The target is a bacterial GrpB family protein.

Target sequence: MAAPRFRDCLAKPIIDILAVVRSLGELDARSDAMMALGYEPMGEFGIAGRRFFAKGGAIHRTHHIHAYELGHVEIAAHLDFRDYLRAHPGQARRYADRKARLAEQHRHDIEAYIAGKGPLVKELLESARQWRGA

Starting nanobody, numbered sequentially along the chain: EVQLVESGGGLVQPGGSLRLSCAASDYTISTYDMGWYRQAPGKGREFVAAIYWNGSTEYADSVKGRFTISRDNSKNTVYLQMNSLRAEDTAVYYCAAYIPGLLDKLYWGQGTQVTVSS

Predicted structure:
Amino acid sequence: MAAPRFRDCLAKPIIDILAVVRSLGELDARSDAMMALGYEPMGEFGIAGRRFFAKGGAIHRTHHIHAYELGHVEIAAHLDFRDYLRAHPGQARRYADRKARLAEQHRHDIEAYIAGKGPLVKELLESARQWRGA
Amino acid sequence: EVQLVESGGGLVQPGGSLRLSCAASDYTISTYDMGWYRQAPGKGREFVAAIYWNGSTEYADSVKGRFTISRDNSKNTVYLQMNSLRAEDTAVYYCAAYIPGLLDKLYWGQGTQVTVSS
Repeated sequence: MAAPRFRDCLAKPIIDILAVVRSLGELDARSDAMMALGYEPMGEFGIAGRRFFAKGGAIHRTHHIHAYELGHVEIAAHLDFRDYLRAHPGQARRYADRKARLAEQHRHDIEAYIAGKGPLVKELLESARQWRGA
Repeated sequence: EVQLVESGGGLVQPGGSLRLSCAASDYTISTYDMGWYRQAPGKGREFVAAIYWNGSTEYADSVKGRFTISRDNSKNTVYLQMNSLRAEDTAVYYCAAYIPGLLDKLYWGQGTQVTVSS
């Protein structure tokens, strides 16, 4: 998923990584190792039970890590989304094309970018859940 | 939920200064990407300034050199120092917080009015 900047939504794709760990406390204790790999620790960053990391600095981010302890509800949503798009290349292309068009149309309007993207992500998540249950 | 409350708006003469504040009540703002937007009558919201989790800043060209965004983590508050104010700076100013996730979230304050008039 690409993460927009406040000033400019035309950003290079950001690689989102799901990390499932046994212990967030042990992950916290390894902050120096994460920083050595170029990942700045950002705590929960607004989602309870998450550890969020970004690589590439604030303006030119290349990677996000979303880390959760085993059993967290967000894990299933991330896996369903990822696995569905992997199994459905047409839907993966549709998602990528929508993001690129929204970034071009709303280059300086993060609200419009998020508002345009959100419904498609919700649609794909619902499709992924139905596909997983089938 | 993130709750954002702006303050510090008011009436000021051209060339004057104001400092806007945005206090966050539910989360530590030092871990957020925060921004200021403004909306003049009859116009859409436009970007003004941003401060990122690592302290990096960005500004709209129209305010660069006149406005300064900053953060005070001890007060859980983001500031917008507005100097050399002009009539075209008249707007409702909104604080925003961006939270990336599977579904991105953008939270807004209720806004504070800034009026630049002689």

The structures here are modeled rather than measured, so read every effect on binding as a prediction.

The first design changes two residues in the binder's CDR2, A50V and E58V. A50 rests on target F6, while E58 forms a salt bridge with target R5 and lies against R7 and I59. Predicted affinity is about the same, and the starting nanobody remains the baseline. V58 meets target H108, which V50 only grazes, and binder Y37 trades target F6 for hydrogen bonds to D109, I110 and E111. The new contacts may offset those lost.

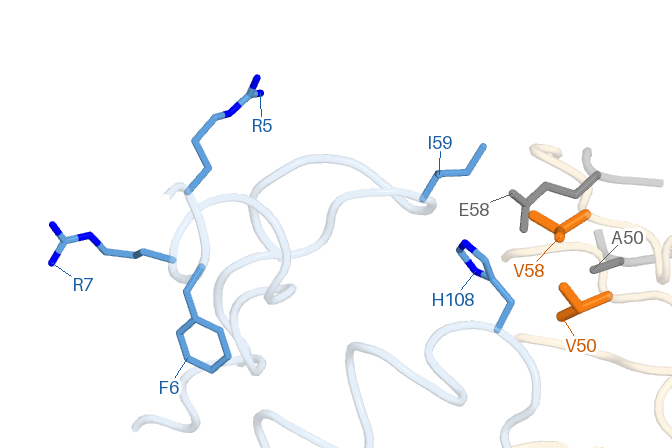
A50V and E58V near target R5, F6, R7, I59 and H108, with old side chains gray, new ones orange and target residues blue. Dashes in these pictures mark polar contacts in a single prediction; the text counts only contacts that most of the models share.

Next come W53D in CDR2 and L106S in CDR3. W53 covers target E40, M42, F45 and A58, and L106 touches target I110, E111 and I114. Predicted binding hardly moves, so neither change is kept. In a shifted pose, D53 pairs with target R7 and S106 hydrogen-bonds to target E111, polar contacts that perhaps make up for the lost packing.

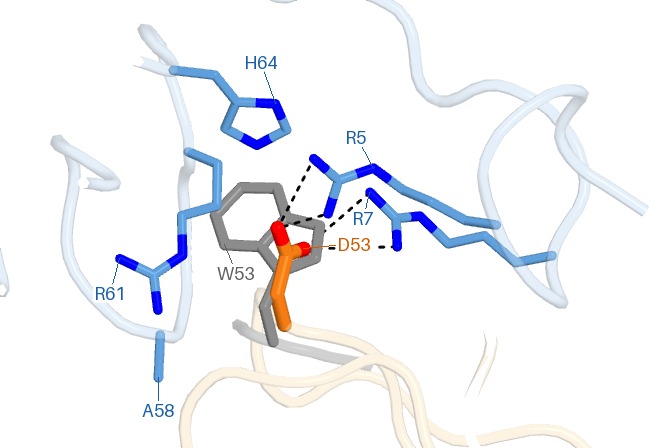
W53D near target R7, A58 and R61, with the old binder laid onto the new pose.

I99V and L102F both alter CDR3, where I99 touches target G46 and L102 sits among target M1, A77, H78, F81 and L125. This design is predicted to bind more weakly. V99 adds target I47, while F102 gains V121 but loses M1 and H78. A rigid ring may fit these helices less well than leucine, though either change could be responsible.

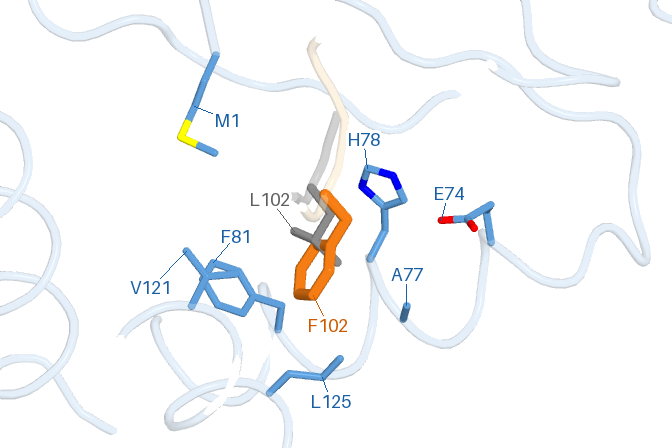
L102F among target A77, H78, F81, V121 and L125.

W53N replaces the tryptophan lying over target M42 and F45, and S56L enlarges a CDR2 serine that just reaches target A58. Predicted affinity is essentially unchanged, and the baseline stands. N53 hydrogen-bonds to target E40 and R61, and L56 leans on target I59. Again, the large ring at 53 appears replaceable.

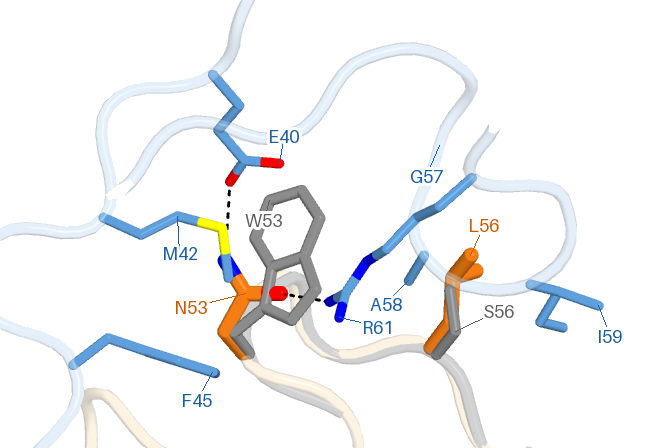
W53N and S56L beside target E40, M42, I59 and R61.

Another CDR3 design combines P100L and D104N. P100 nestles against target F45 and F52, its backbone hydrogen-bonded to R50, while D104 touches target I114 and pairs with K117. The pair is predicted to bind far more weakly. The model cannot place the binder reliably, leaving no new contacts to interpret. Losing proline's rigidity, the salt bridge or both could be the cause.

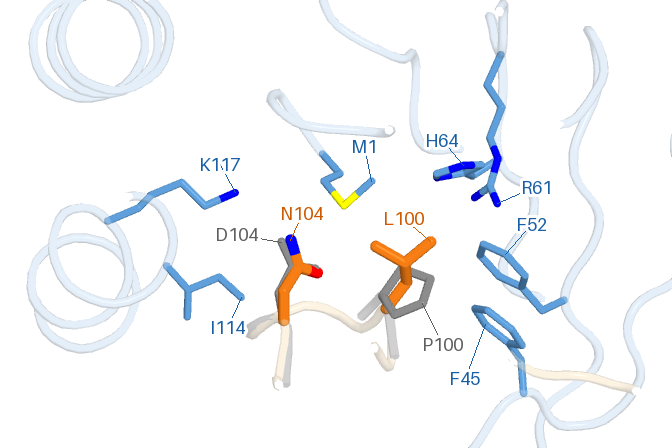
P100L and D104N with target F45, F52, I114 and K117.

G35P replaces a CDR1 glycine that brushes target F6, and E58G removes the side chain paired with target R5. Predicted affinity is higher, and this becomes the baseline. The pose shifts: P35 sits on target I110, G58 grazes target H108, and binder Y37 leaves target F6 to hydrogen-bond with D109. Since E58V brings no gain in its own pairing, the proline's added packing is a plausible contributor, but neither change is tested alone.

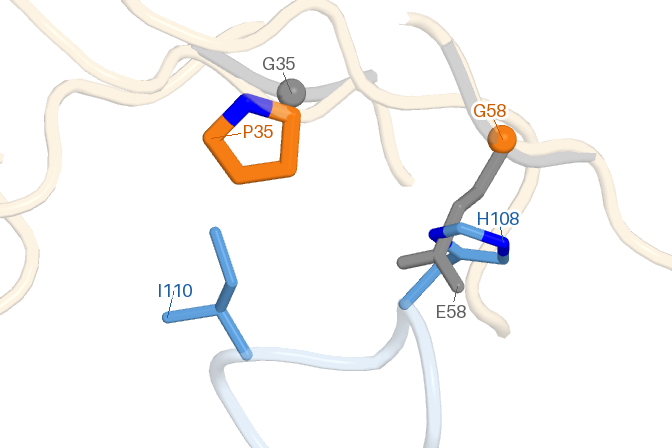
G35P and E58G by target H108 and I110, with the old binder laid onto the new pose.

Y52L acts alone on a CDR2 tyrosine that now packs against and hydrogen-bonds to target H108. The result is no real difference in predicted affinity, and tyrosine stays. L52 still touches H108, and binder S56 picks up a hydrogen bond to it, suggesting that the tyrosine hydroxyl is dispensable.

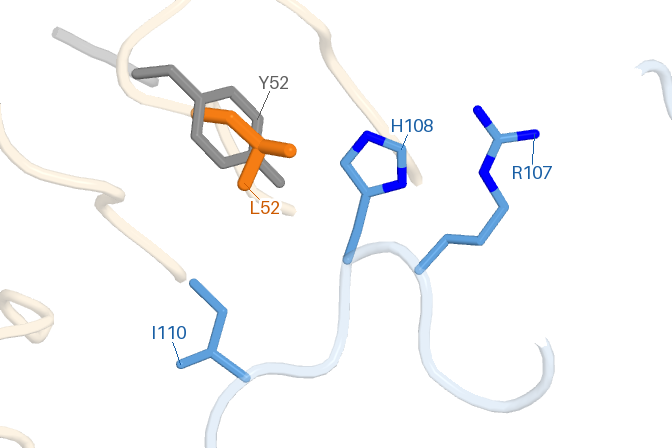
Y52L beside target R107, H108 and I110.

Y32E changes a CDR1 residue resting on target F45, and W53Y changes one that now rests on target R61. Together they are predicted to bind more tightly, and both enter the baseline. E32 keeps F45 and adds a salt bridge to target R61 and a hydrogen bond to H64, while Y53 stays against R61. The acid's new partners offer the likelier explanation, although the two effects are not separated.

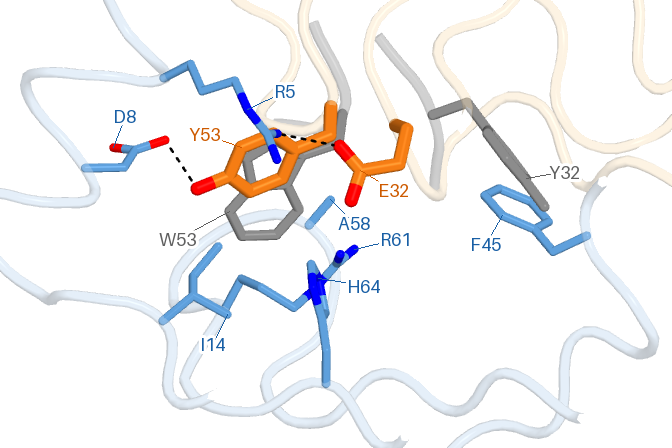
Y32E and W53Y near target F45, R61 and H64, with the old binder laid onto the new pose.

P100R and D104E replace the proline against target F45 and F52 and the aspartate paired with target K117. Predicted affinity is lower. E104 preserves the salt bridge, but R100 leaves both aromatic rings and brings its positive charge close to target R7 and R61. That repulsion and the lost packing point toward the arginine.

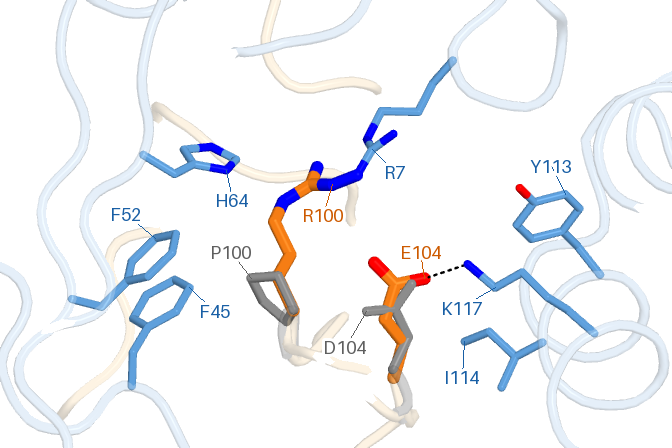
P100R and D104E with target R7, F45, F52 and K117.

E32Y reverts the glutamate that engages target F45, R61 and H64, while Y98R replaces a CDR3 tyrosine lying on target I110 and I114. The model predicts weaker binding. Y32 retains only F45, and R98 only I110. A salt bridge, a hydrogen bond and some hydrophobic cover disappear together, so both changes may cost something.

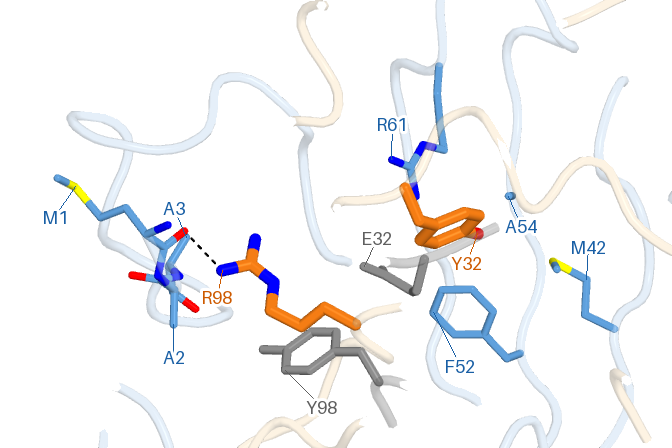
E32Y and Y98R, with target M42, F52 and R61 among the residues drawn.

In the next design, Y27R replaces a CDR1 ring on target F45, and I99T replaces the isoleucine now spanning target F45, G46 and I47. It is predicted to bind more weakly than the baseline. R27 only skims target E40 and M42, and T99 holds just F45. This largely nonpolar loop probably prefers hydrophobic partners.

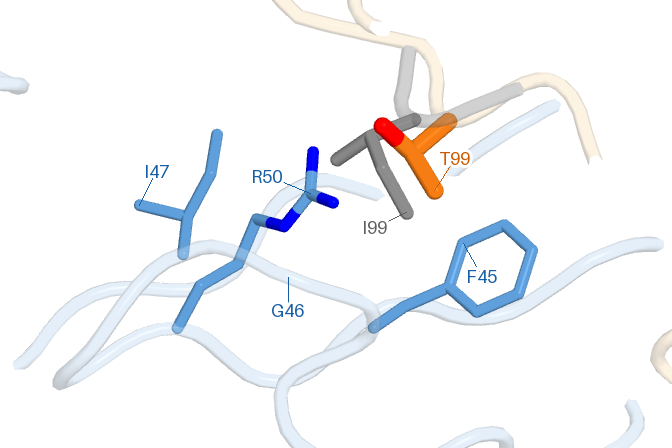
I99T beside target F45, G46, I47 and R50.

Y53W restores tryptophan where tyrosine touches target R61, and I99V shortens the side chain along target F45, G46 and I47. Predicted affinity comes out lower, even though W53 spreads over target R7, L10, A58, I59 and R61. V99 loses F45. All three designs that replace I99 fare worse, which hints that isoleucine matters, but each carries a second change.

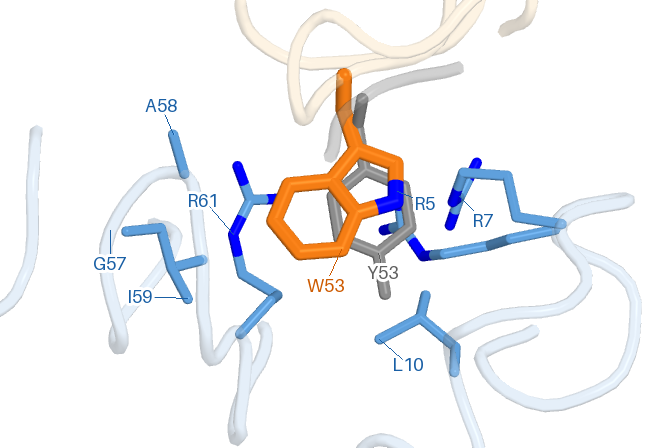
Y53W among target R7, L10, A58, I59 and R61.

T28I alters a CDR1 threonine at the edge of target M42 and F45, and Y98E alters the tyrosine on target I110 and I114. Binding is predicted to be weaker. I28 gains packing on target E40 and M42, but E98 makes only glancing contact with target F45 and I110. As with Y98R, a charged side chain seems a poor substitute for a ring over two isoleucines.

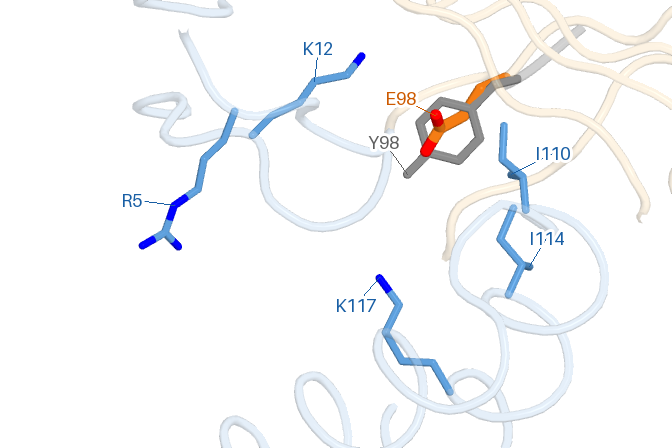
Y98E near target I110, I114 and K117.

Y52I removes the tyrosine hydrogen-bonded to target H108, and P100W replaces the proline against target F45 and F52. Predicted affinity is much lower. I52 scarcely reaches H108. W100 keeps the proline's contacts and adds target R5, I14 and H64, while binder T31 and E32 lose some of theirs. Because leucine is tolerated at 52, crowding or an altered loop shape at 100 is the stronger suspect.

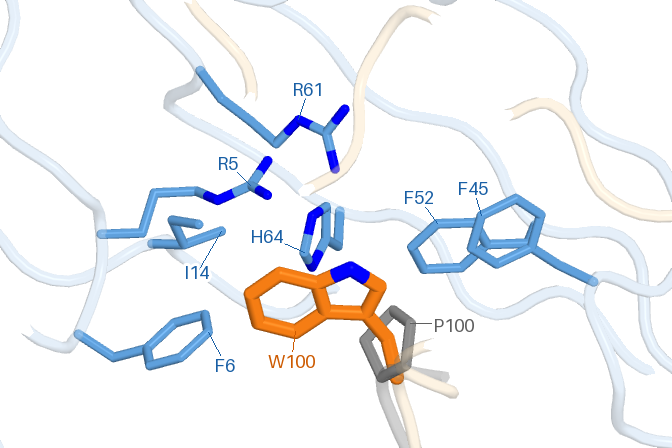
P100W among target R5, I14, F45, F52 and H64.

T31L and G101I enlarge residues in CDR1 and CDR3. T31 touches target M42, F45 and F52 and hydrogen-bonds through its backbone to R61, while G101 lies lightly by target I47, R50 and H66. This binder is predicted to bind much more weakly. It adopts a different pose, with L31 lacking any stable contact and I101 taking the site on target A77, H78, F81 and L125 that binder L102 normally fills. The original arrangement may have no room for the added bulk.

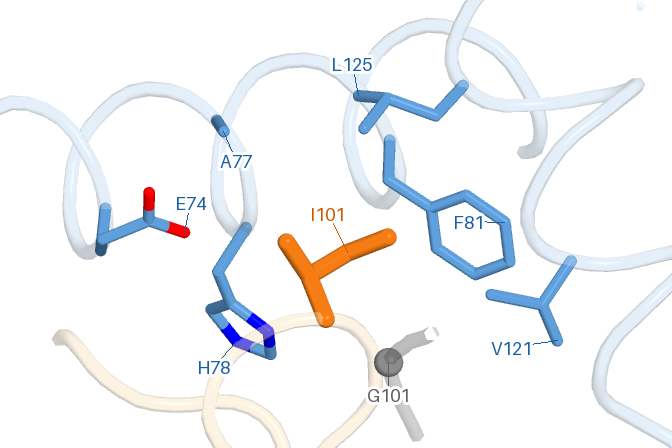
G101I near target A77, H78, F81 and L125, with the old binder laid onto the new pose.

Y52F deletes only the hydroxyl from the tyrosine that hydrogen-bonds to target H108. The design is predicted to bind more tightly and becomes the baseline. Binder F52 lies against target P4, R5, F6 and H108, and binder T31 moves from target M42 and F45 toward R7 and A58. This single change earns the credit. A nonpolar ring apparently settles against the target's N-terminal loop in a way that neither tyrosine nor leucine does.

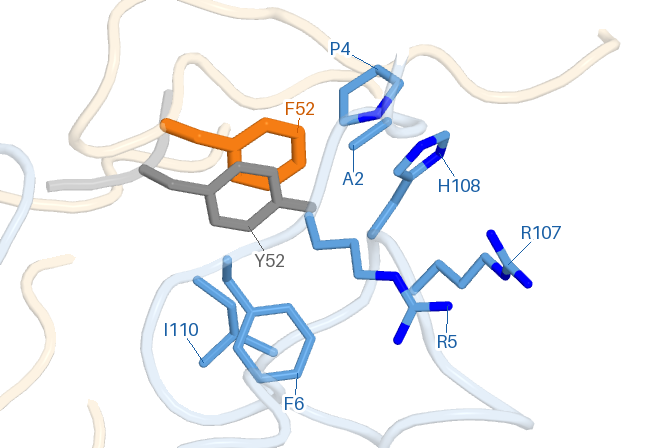
Y52F among target P4, R5, F6 and H108.

D33S shortens a CDR1 aspartate that touches target F6 and I110 and hydrogen-bonds to the R7 backbone. L103F enlarges a CDR3 leucine on target V121, K122 and L125. Predicted affinity is far lower. S33 keeps only a faint contact with I110, and binder F52 loses target P4, whereas F103 retains the leucine's partners. The contacts implicate D33S, though a poorly fitting ring at 103 cannot be excluded.

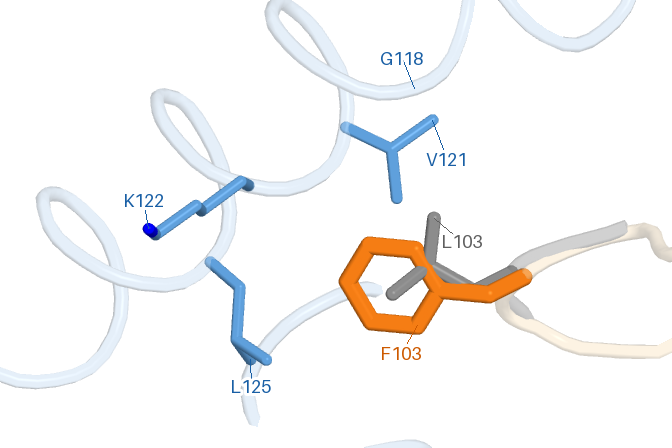
L103F against target G118, V121, K122 and L125.

The best design overall carries Y32E, G35P, Y52F, W53Y and E58G. It is predicted to bind far more tightly than the starting nanobody, with a confidently modeled interface.

Final sequence: EVQLVESGGGLVQPGGSLRLSCAASDYTISTEDMPWYRQAPGKGREFVAAIFYNGSTGYADSVKGRFTISRDNSKNTVYLQMNSLRAEDTAVYYCAAYIPGLLDKLYWGQGTQVTVSS

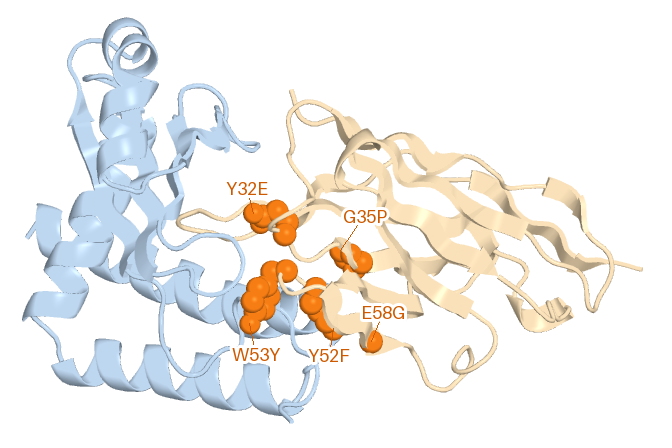
The final complex, with the target pale blue, the binder pale orange and side chains that differ from the start as orange spheres.

Against this target, the predictions favor a CDR3 that keeps its hydrophobic shape. That means a ring at 98 by target I114, isoleucine at 99 on target G46 and I47, proline at 100 against target F45 and F52, and glycine at 101. Leucines at 102 and 103 cover the target helices bearing A77, H78, F81, V121 and L125, and an acid at 104 meets target K117.

Elsewhere, they favor phenylalanine at binder position 52 against target P4 through F6, glutamate at 32 for target R7 and R61, the retained T31 and D33 beside target R7, and proline at 35 on target I110. The framework contributes too, with binder Y37 hydrogen-bonding to target D109 through E111 and binder R45 pairing with E111. Positions 53 and 58 appear more forgiving.

The changes to avoid are charge at 98, any replacement of P100, a smaller residue at 33 or 99, and extra bulk at 31 or 101 through 103. Each of these warnings rests on paired changes, so only the predicted benefit of Y52F is firmly tied to one residue.